Shaping a minibinder for the phage regulatory protein CII

The surface this binder covers is formed mainly by two helices of the target and the short loop that joins them. It is a long strip of leucines, valines and other nonpolar side chains, with a few serines among them and glutamates along one edge. The target is the phage regulatory protein CII (CP76) from Oceanospirillaceae, possibly just one domain of it. The binder is a 90-residue helical minibinder that lays its first two helices along the strip.

Target sequence: MKKRHTDHGGILSPLMACYHAAHDYPGGLPVLASLLNKPLGTLQKKLNPNVDTHLLTLEEAAHILRITKDARILDALGAEGDAVWFRPDEVPTAPADLDVLSSSTCLMSRSVAVIEELEDALADGKIDAEERARLNERFMRLNQAAQHVSETARQFEE

Starting binder: MSPRERLEKIARRIEKLFEDIAKNSDSLSKESVKELVEAFDELVDAIESLVDFVIESDGDYSEARDEVFDLLNEIDDLLAKIKRIVNESN

Computed backbone of the complex, before any changes:
């Protein structure tokens, strides 16, 4: 595990993100195992954090991401690299000045969420692990919104 | 005013800016959009500095009071700048 500043509480580990993505997929793990062309029992063991005889490979995690599109996997990997993600296909295609303004309201809403968490943390004079985790997650969402605004503005230029 | 009280006021100003941005979405020039994005980047950086401070100090700002207030003042100035950009884009 990396240093404290990379602890983005509320964000799952990469293995746990894949576990939940697979189990939440429509039809559950049996359907996902079929799509991956893997035996169900093998996939169950690879996704079980208490099993050390079977390990999920990077290629398998990427394949789960491709099938499920589960953002929790992207969150987990981004947290490991001190980075945030965005999806180009989710950038609005409406006139660029309107898209920038609509994504600005999301940015401001995410800013309020962080400010309110800061208010709570400073009111107590001490923050616990849960408060720290919430603060980190809300700030990650603010960074995602900021990246979305910047990407939308770039498209406005051409 | 305490940092907590300042933050409560800042949150309310940001909520008011939501309304201003929504009302003026049709009238922003290309130059105003560029200025706005730059101001947003600065705002996010200032908020990050507060988050980092709070995490590093476990919320006890007693030894860094001036630093906290400097950041709060910077945020206030950035919100005023954003409001001007949004309202002067006509």
């Amino acid at each position: 595990m990396k240093k404290r500043h990379t602890d983005h509480g509320g964000i799952l580990s990469p293995l746990m993100a894949c576990y939940h993505a697979a189990h939440d997929y429509p039809g559950g793990l049996p359907v996902l195992a079929s799509l991956l062309n893997k035996p169900l029992g093998t996939l169950q063991k690879k996704l079980n954090p208490n099993v050390d005889t079977h390990l999920l490979t990077l290629e398998e995690a990427a394949h789960i991401l491709r099938i499920t599109k589960d953002a929790r996997i992207l969150d987990a990997l981004g947290a490991e690299g001190d980075a945030v993600w965005f999806r180009p296909d989710e950038v609005p295609t409406a006139p660029a000045d309107l898209d920038v303004l609509s994504s600005s309201t999301c940015l401001m809403s995410r800013s309020v969420a962080v400010i309110e968490e800061l208010e709570d943390a400073l009111a107590d004079g001490k923050i616990d692990a849960e408060e720290r985790a919430r603060l980190n997650e809300r700030f990650m969402r603010l960074n995602q919104a900021a990246q979305h605004v910047s990407e939308t503005a770039r498209q406005f230029e051409e | 005013m305490s940092p907590r009280e300042r933050l409560e006021k800042i949150a309310r100003r940001i909520e008011k800016l939501f309304e201003d941005i929504a009302k003026n979405s049709d009238s922003l020039s290309k130059e105003s959009v560029k200025e706005l994005v730059e101001a947003f980047d600065e705002l996010v950086d200032a908020i990050e500095s507060l988050v980092d401070f709070v995490i590093e100090s476990d919320g006890d700002y007693s030894e860094a009071r001036d630093e906290v207030f400097d950041l709060l003042n910077e945020i206030d100035d950035l919100l005023a700048k954003i409001k001007r950009i949004v309202n002067e884009s006509n």

All structures here are models, so every effect on binding is a prediction and not a measurement. Each mutant is built on the template, meaning the best design so far, and is compared with it. Residues numbered up to 90 are the binder's, and all those with higher numbers are the target's.

1. Binder S25, in the loop after helix 1, rests against the target's L101. For binding to the target, is S25L an upgrade or a downgrade? Prediction: A downgrade. The model no longer places the binder with confidence, so there are no new contacts to read. Leucine beside leucine looks attractive, but the loop may need a small or polar residue here to hold its shape.

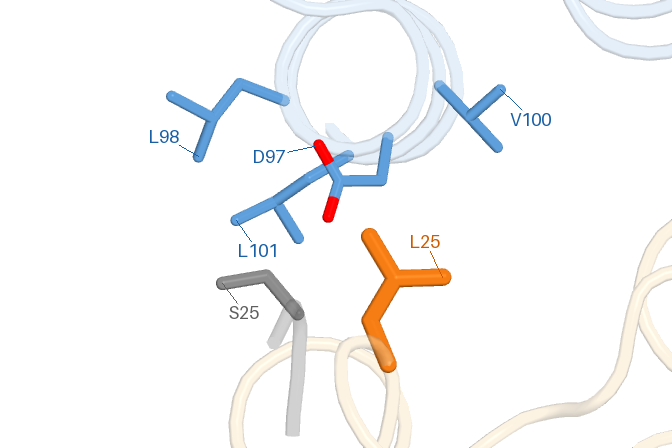
The S25L swap beside target D97, L98, V100 and L101, with the old side chain gray, the new one orange and the target's residues blue. These views use one predicted model apiece and draw its polar contacts as dashes; the text counts only contacts that most of the models share.

2. D58, in the loop after helix 2, makes a salt bridge with target R132 and a backbone-to-backbone hydrogen bond with I127. Could you say whether D58G is a favourable change? Prediction: Yes, favourable. The salt bridge goes, the backbone now pairs with K126, and I21 loses touch with T105. Glycine allows backbone angles that other residues resist, which may let the two loops meet with less strain. D58G joins the template.

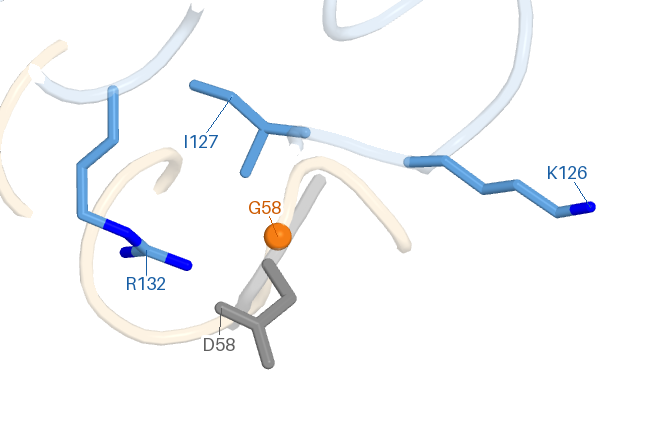
D58G near target K126, I127 and R132.

3. On helix 1, A11 only grazes target V112 and I115, while I14 lies against M108 and V112. On helix 2, V51 meets L118, L135 and F139. Quick check on A11Q/I14T/V51L: gain, loss or wash? Prediction: A large loss. No reliable binding position emerges. Two swaps bring polar groups to a greasy surface and the third adds bulk in a tight spot, so any of them could be responsible.

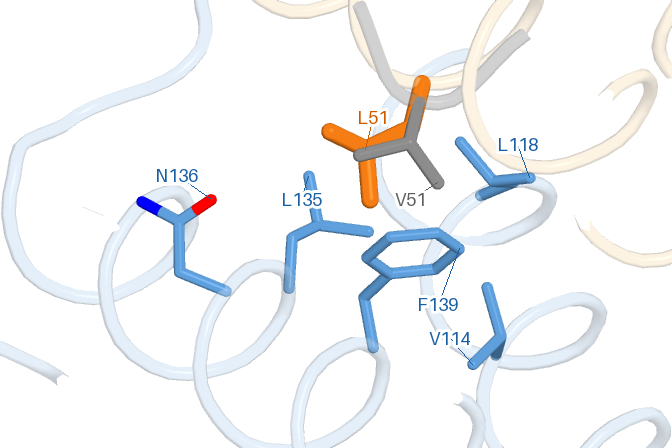
V51L, one of the three swaps, among target V114, L118, L135, N136 and F139.

4. F18, on helix 1, leans on target T105 and M108. Is the F18Y mutant an upgrade or a downgrade? Prediction: A downgrade. Tyrosine keeps T105 but gives up M108, and the salt bridge from binder R12 to E116 disappears. The added hydroxyl finds no hydrogen-bond partner on the target and may push the ring out of place.

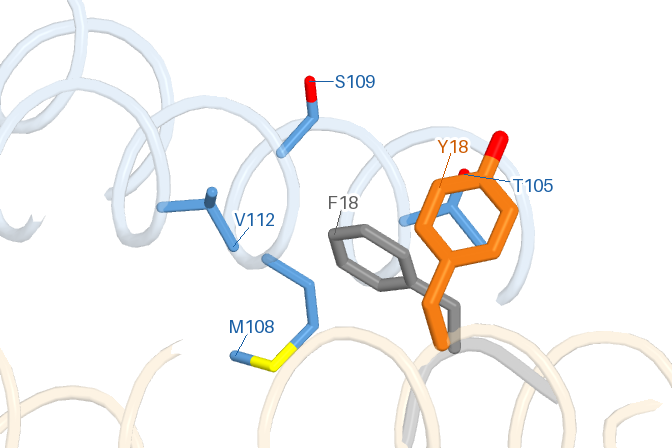
F18Y with target T105, M108, S109 and V112.

5. L7, on helix 1, nestles against target I115, L118 and E119. On helix 2, K30 touches F156, and F40 covers S104, L107, M108 and V149. Would L7N/K30Y/F40M be favourable for binding? Prediction: No, strongly unfavourable. The model cannot settle on a docked arrangement. A polar asparagine at 7 and a flexible methionine in place of the ring at 40 could each weaken the nonpolar core of the interface, but the three swaps cannot be judged separately.

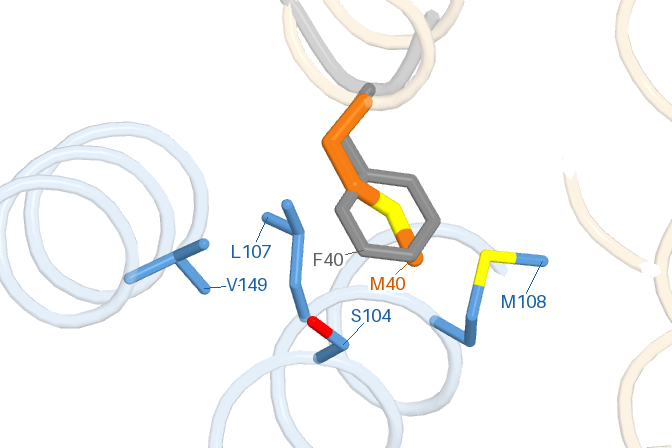
F40M, one of the three swaps, facing target S104, L107, M108 and V149.

6. E8, on helix 1, sits near target E119, which carries the same negative charge. Is E8K a gain, a loss or a wash? Prediction: A loss. Lysine touches E119 without forming a salt bridge, while the R12–E116 bridge and the G58–K126 hydrogen bond both vanish. Relieving a repulsion at this edge apparently does not repay the changes elsewhere.

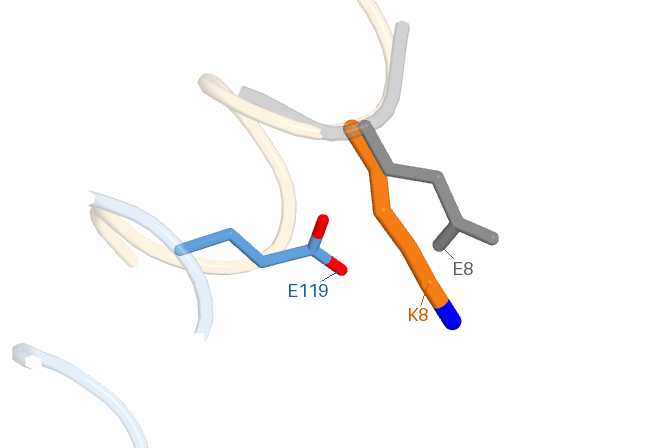
E8K next to target E119.

7. R4, near the start of helix 1, lies along target E119 and A123. Is R4F an upgrade or a downgrade for binding? Prediction: A downgrade. Phenylalanine retains both neighbours and adds L122, so the contacts do not explain the result. A large, rigid ring may simply be a poor fit at this end of the helix.

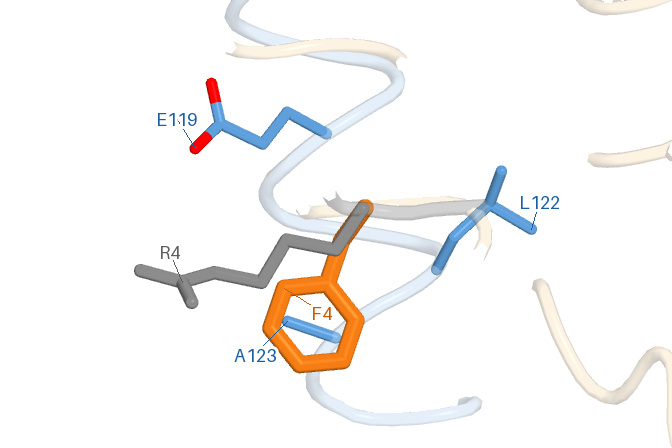
R4F against target E119, L122 and A123.

8. E15, on helix 1, is close to another like charge, target E116. Is E15W a favourable change? Prediction: No, unfavourable. Tryptophan removes the repulsion and reaches V112, but R12 loses its bridge to E116 and S25 leaves L101. The bulky ring may disturb the way helix 1 lies on the target.

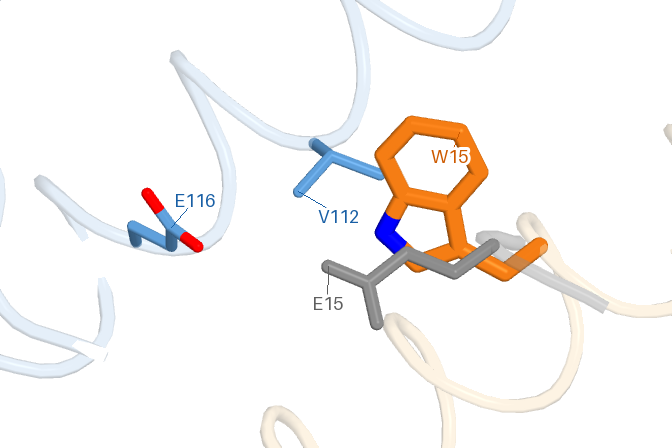
E15W beside target V112 and E116.

9. V44, in the middle of helix 2, fits against target F139 and L142. What about V44W: gain, loss or wash? Prediction: A loss. Tryptophan keeps L142 and reaches L107 and A146, but abandons F139. Contacts along helix 1 also rearrange, with I14 trading M108 and V112 for S111. This suggests that the ring is too big for the space and displaces the neighbouring helix.

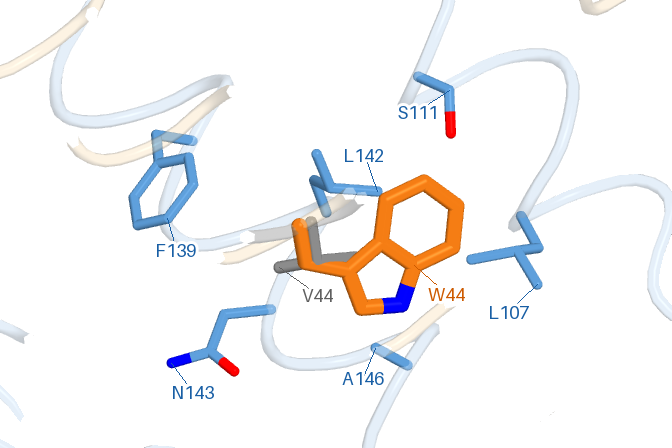
V44W among target L107, S111, F139, L142, N143 and A146.

10. F40, on helix 2, sits in the patch formed by target S104, L107, M108 and V149. For binding to the target, is F40Y an upgrade or a downgrade? Prediction: A large upgrade. Tyrosine preserves all of that packing and adds a hydrogen bond to S104. The likely benefit is that a serine covered by the binder now has a polar partner. The same chemical change finds no such partner at position 18. F40Y is carried into the template.

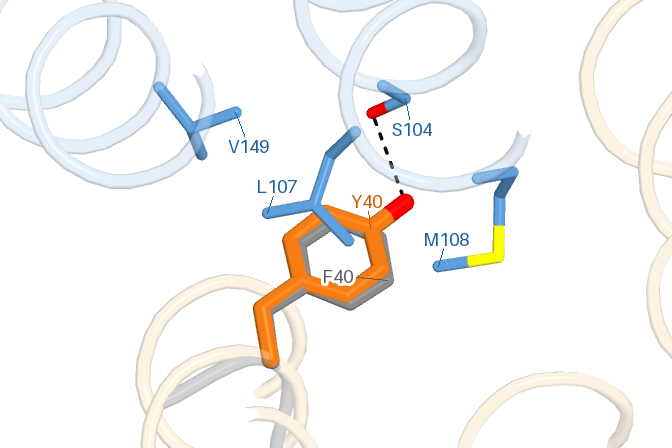
F40Y with target S104, L107, M108 and V149.

11. N24, in the loop after helix 1, has no lasting contact with the target. Could you say whether N24L is favourable? Prediction: Neutral, neither favourable nor harmful. Leucine reaches L101 as S25 lets go of it. Elsewhere R4 gains a salt bridge to E119, and I10 and I14 pick up contacts, while V37 loses V149. The exchanges seem to cancel, and the template keeps N24.

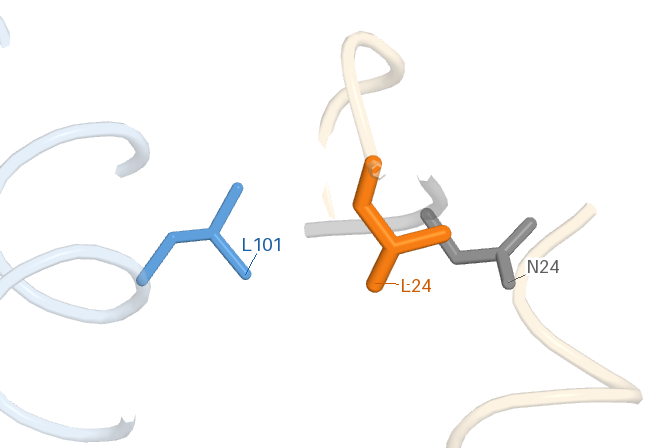
N24L near target L101.

12. I21, late in helix 1, presses against target L101 and S104. Quick check on I21A: gain, loss or wash? Prediction: A large loss. Alanine makes no steady contact, and the binder shifts on the target. F18 moves onto L101, while at the far end of the helix R4 loses A123 and L7 loses L118 and E119. Isoleucine appears to be an anchor that keeps the whole helix in position.

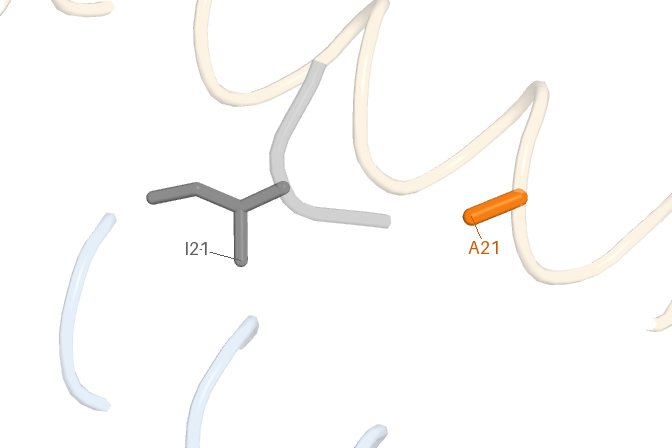
I21A with the old binder laid onto the new pose, where no target residue is close enough to be drawn.

13. L7 contacts target I115, L118 and E119, V37 on helix 2 meets V149 and A153, and the terminal N90 has no regular partner on the target. Is L7F/V37I/N90R an upgrade or a downgrade? Prediction: A large downgrade. F7 keeps leucine's neighbours and adds L122, I37 touches the same residues as valine, and R90 stays clear of the target. Despite some new contacts on helix 1, R4 loses A123, V51 loses F139 and V54 loses A121. The larger ring at 7 may lever helix 2 away, though this mutant does not isolate it.

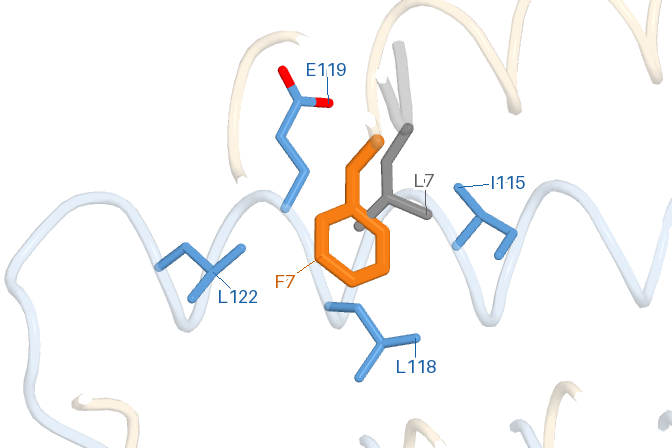
L7F, one of the three swaps, against target I115, L118, E119 and L122.

14. F18 now touches target T105, M108 and S109, loop residue D26 just brushes D97, and N73 on helix 3 makes no stable contact with the target. Would F18S/D26G/N73D be favourable for binding? Prediction: Yes, favourable. S18 retains only M108, G26 skims L101, and D73 remains out of contact. I21 regains T105, and N24 and L28 close on L101, although S25 loses L101 and V37 loses V149. A smaller residue at 18 or a more flexible loop may let this end settle closer, but no single swap can take the credit. All three enter the template.

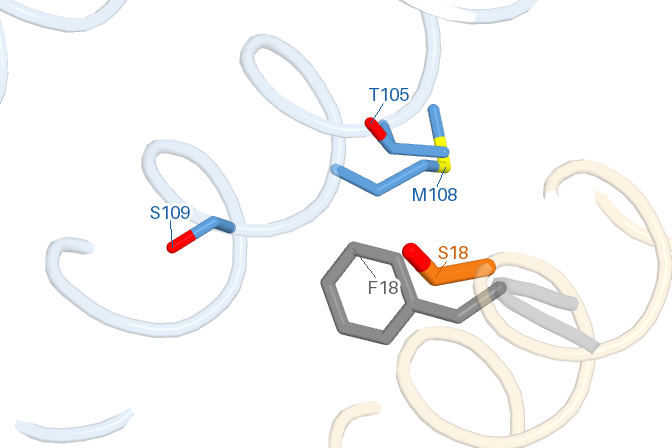
F18S, one of the three swaps, beside target T105, M108 and S109.

15. L7 still occupies its site on helix 1, against target I115, L118 and E119. Is L7K a gain, a loss or a wash? Prediction: A large loss. Lysine forms a salt bridge with E119, keeps I115 and reaches L122, but no longer touches L118. A few contacts appear elsewhere, yet V51 loses F139 and V54 loses A121 and L122. The ion pair seems a poor substitute for leucine's close fit, which may also help seat helix 2.

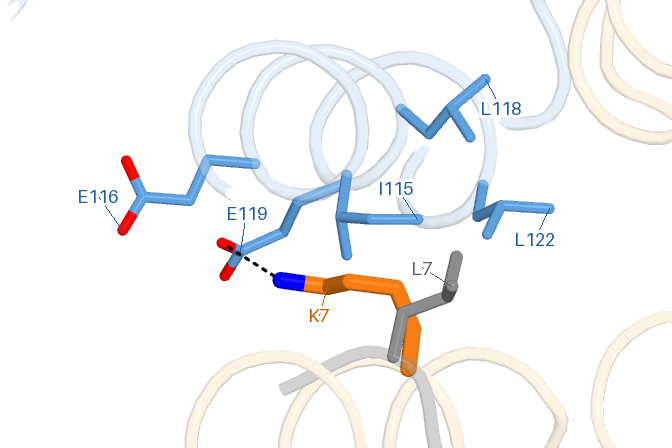
L7K among target I115, E116, L118, E119 and L122.

16. R4 rests on target E119 and A123 at the top of helix 1. For binding, is R4V an upgrade or a downgrade? Prediction: Neither; a sideways move. Valine touches L122 and A123. E15 gains V112 and G58 gains a backbone hydrogen bond with I127, while I55 loses its bond to R132. Arginine's charge therefore looks dispensable, which points to size or shape as the trouble with phenylalanine. The template keeps R4.

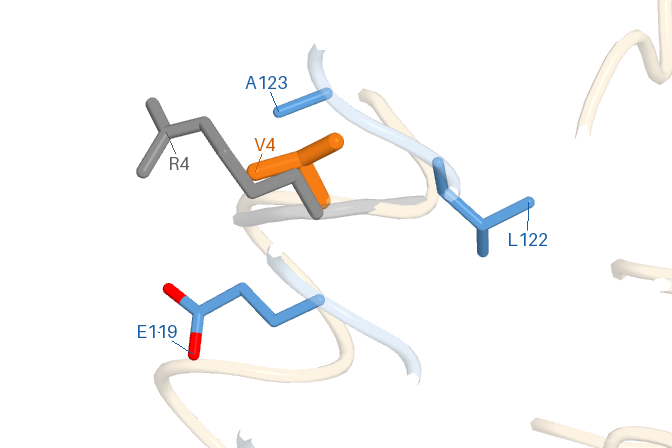
R4V with target E119, L122 and A123.

17. L7 contacts target I115, L118 and E119, and isoleucine has the same atoms with the branch nearer the backbone. Is L7I a favourable change? Prediction: No, strongly unfavourable. Like lysine, isoleucine trades L118 for L122. Some contacts are added further along the binder, but R4 loses E119, and once again V51 comes off F139 and V54 off A121. Those two losses also accompany phenylalanine and lysine at 7, suggesting that the site depends on leucine's particular shape as well as its nonpolar character.

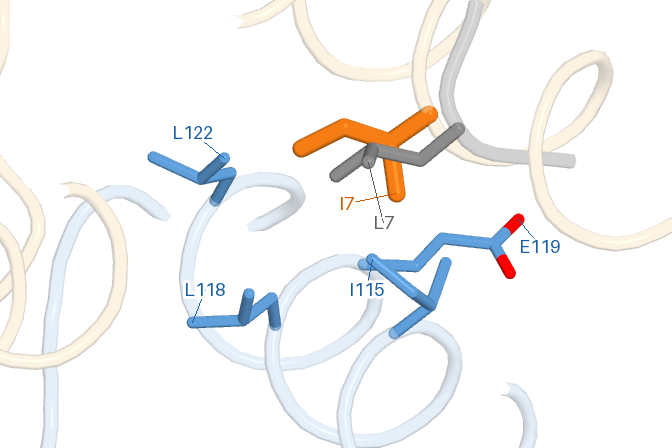
L7I against target I115, L118, E119 and L122.

The best design overall is mutant 14, which carries F18S/D26G/F40Y/D58G/N73D. It is predicted to bind far better than the starting design, and its interface is modelled with confidence.

Final binder: MSPRERLEKIARRIEKLSEDIAKNSGSLSKESVKELVEAYDELVDAIESLVDFVIESGGDYSEARDEVFDLLDEIDDLLAKIKRIVNESN

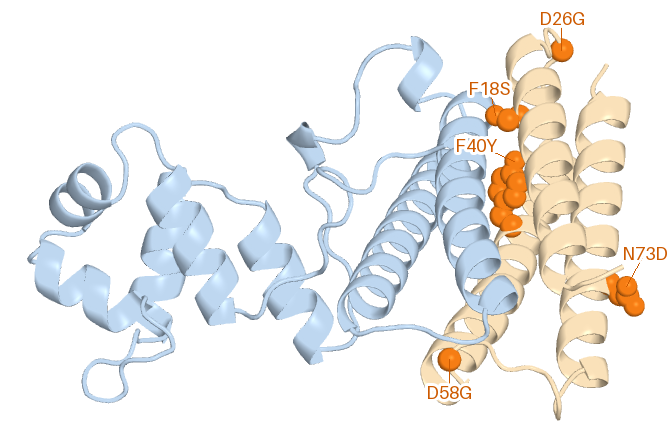
The whole final complex, with the target pale blue, the binder pale orange and the side chains that differ from the start shown as orange spheres.

For this target, the predictions favour a closely fitted nonpolar face with one well-placed hydroxyl. Binder helix 1 wants an anchor near each end: leucine at 7 against target I115 and L118, and the bulk of isoleucine at 21 against L101 and S104. Between them, I14 covers M108 and V112. On helix 2, the clearest single gain is tyrosine at 40, whose ring fills a nonpolar patch while its hydroxyl bonds to S104. V44, I47, L50, V51 and V54 continue the face across target L118, L122, L135, F139 and L142, though of these only position 44 is tested alone. Glycine is favoured at 58, where the backbone pairs with the target's loop, even at the cost of a salt bridge. Serine at 18, glycine at 26 and aspartate at 73 are supported only as a set.

The predictions argue against replacing L7, even with its isomer, against shrinking I21 and against leucine at 25. They also disfavour phenylalanine at 4, tryptophan at 15 or 44, and tyrosine at 18. Lysines at 7 and 8, facing the target's acidic edge, both fare worse than the residues they replace. In these models, a new contact tends to help only when the packing around it survives.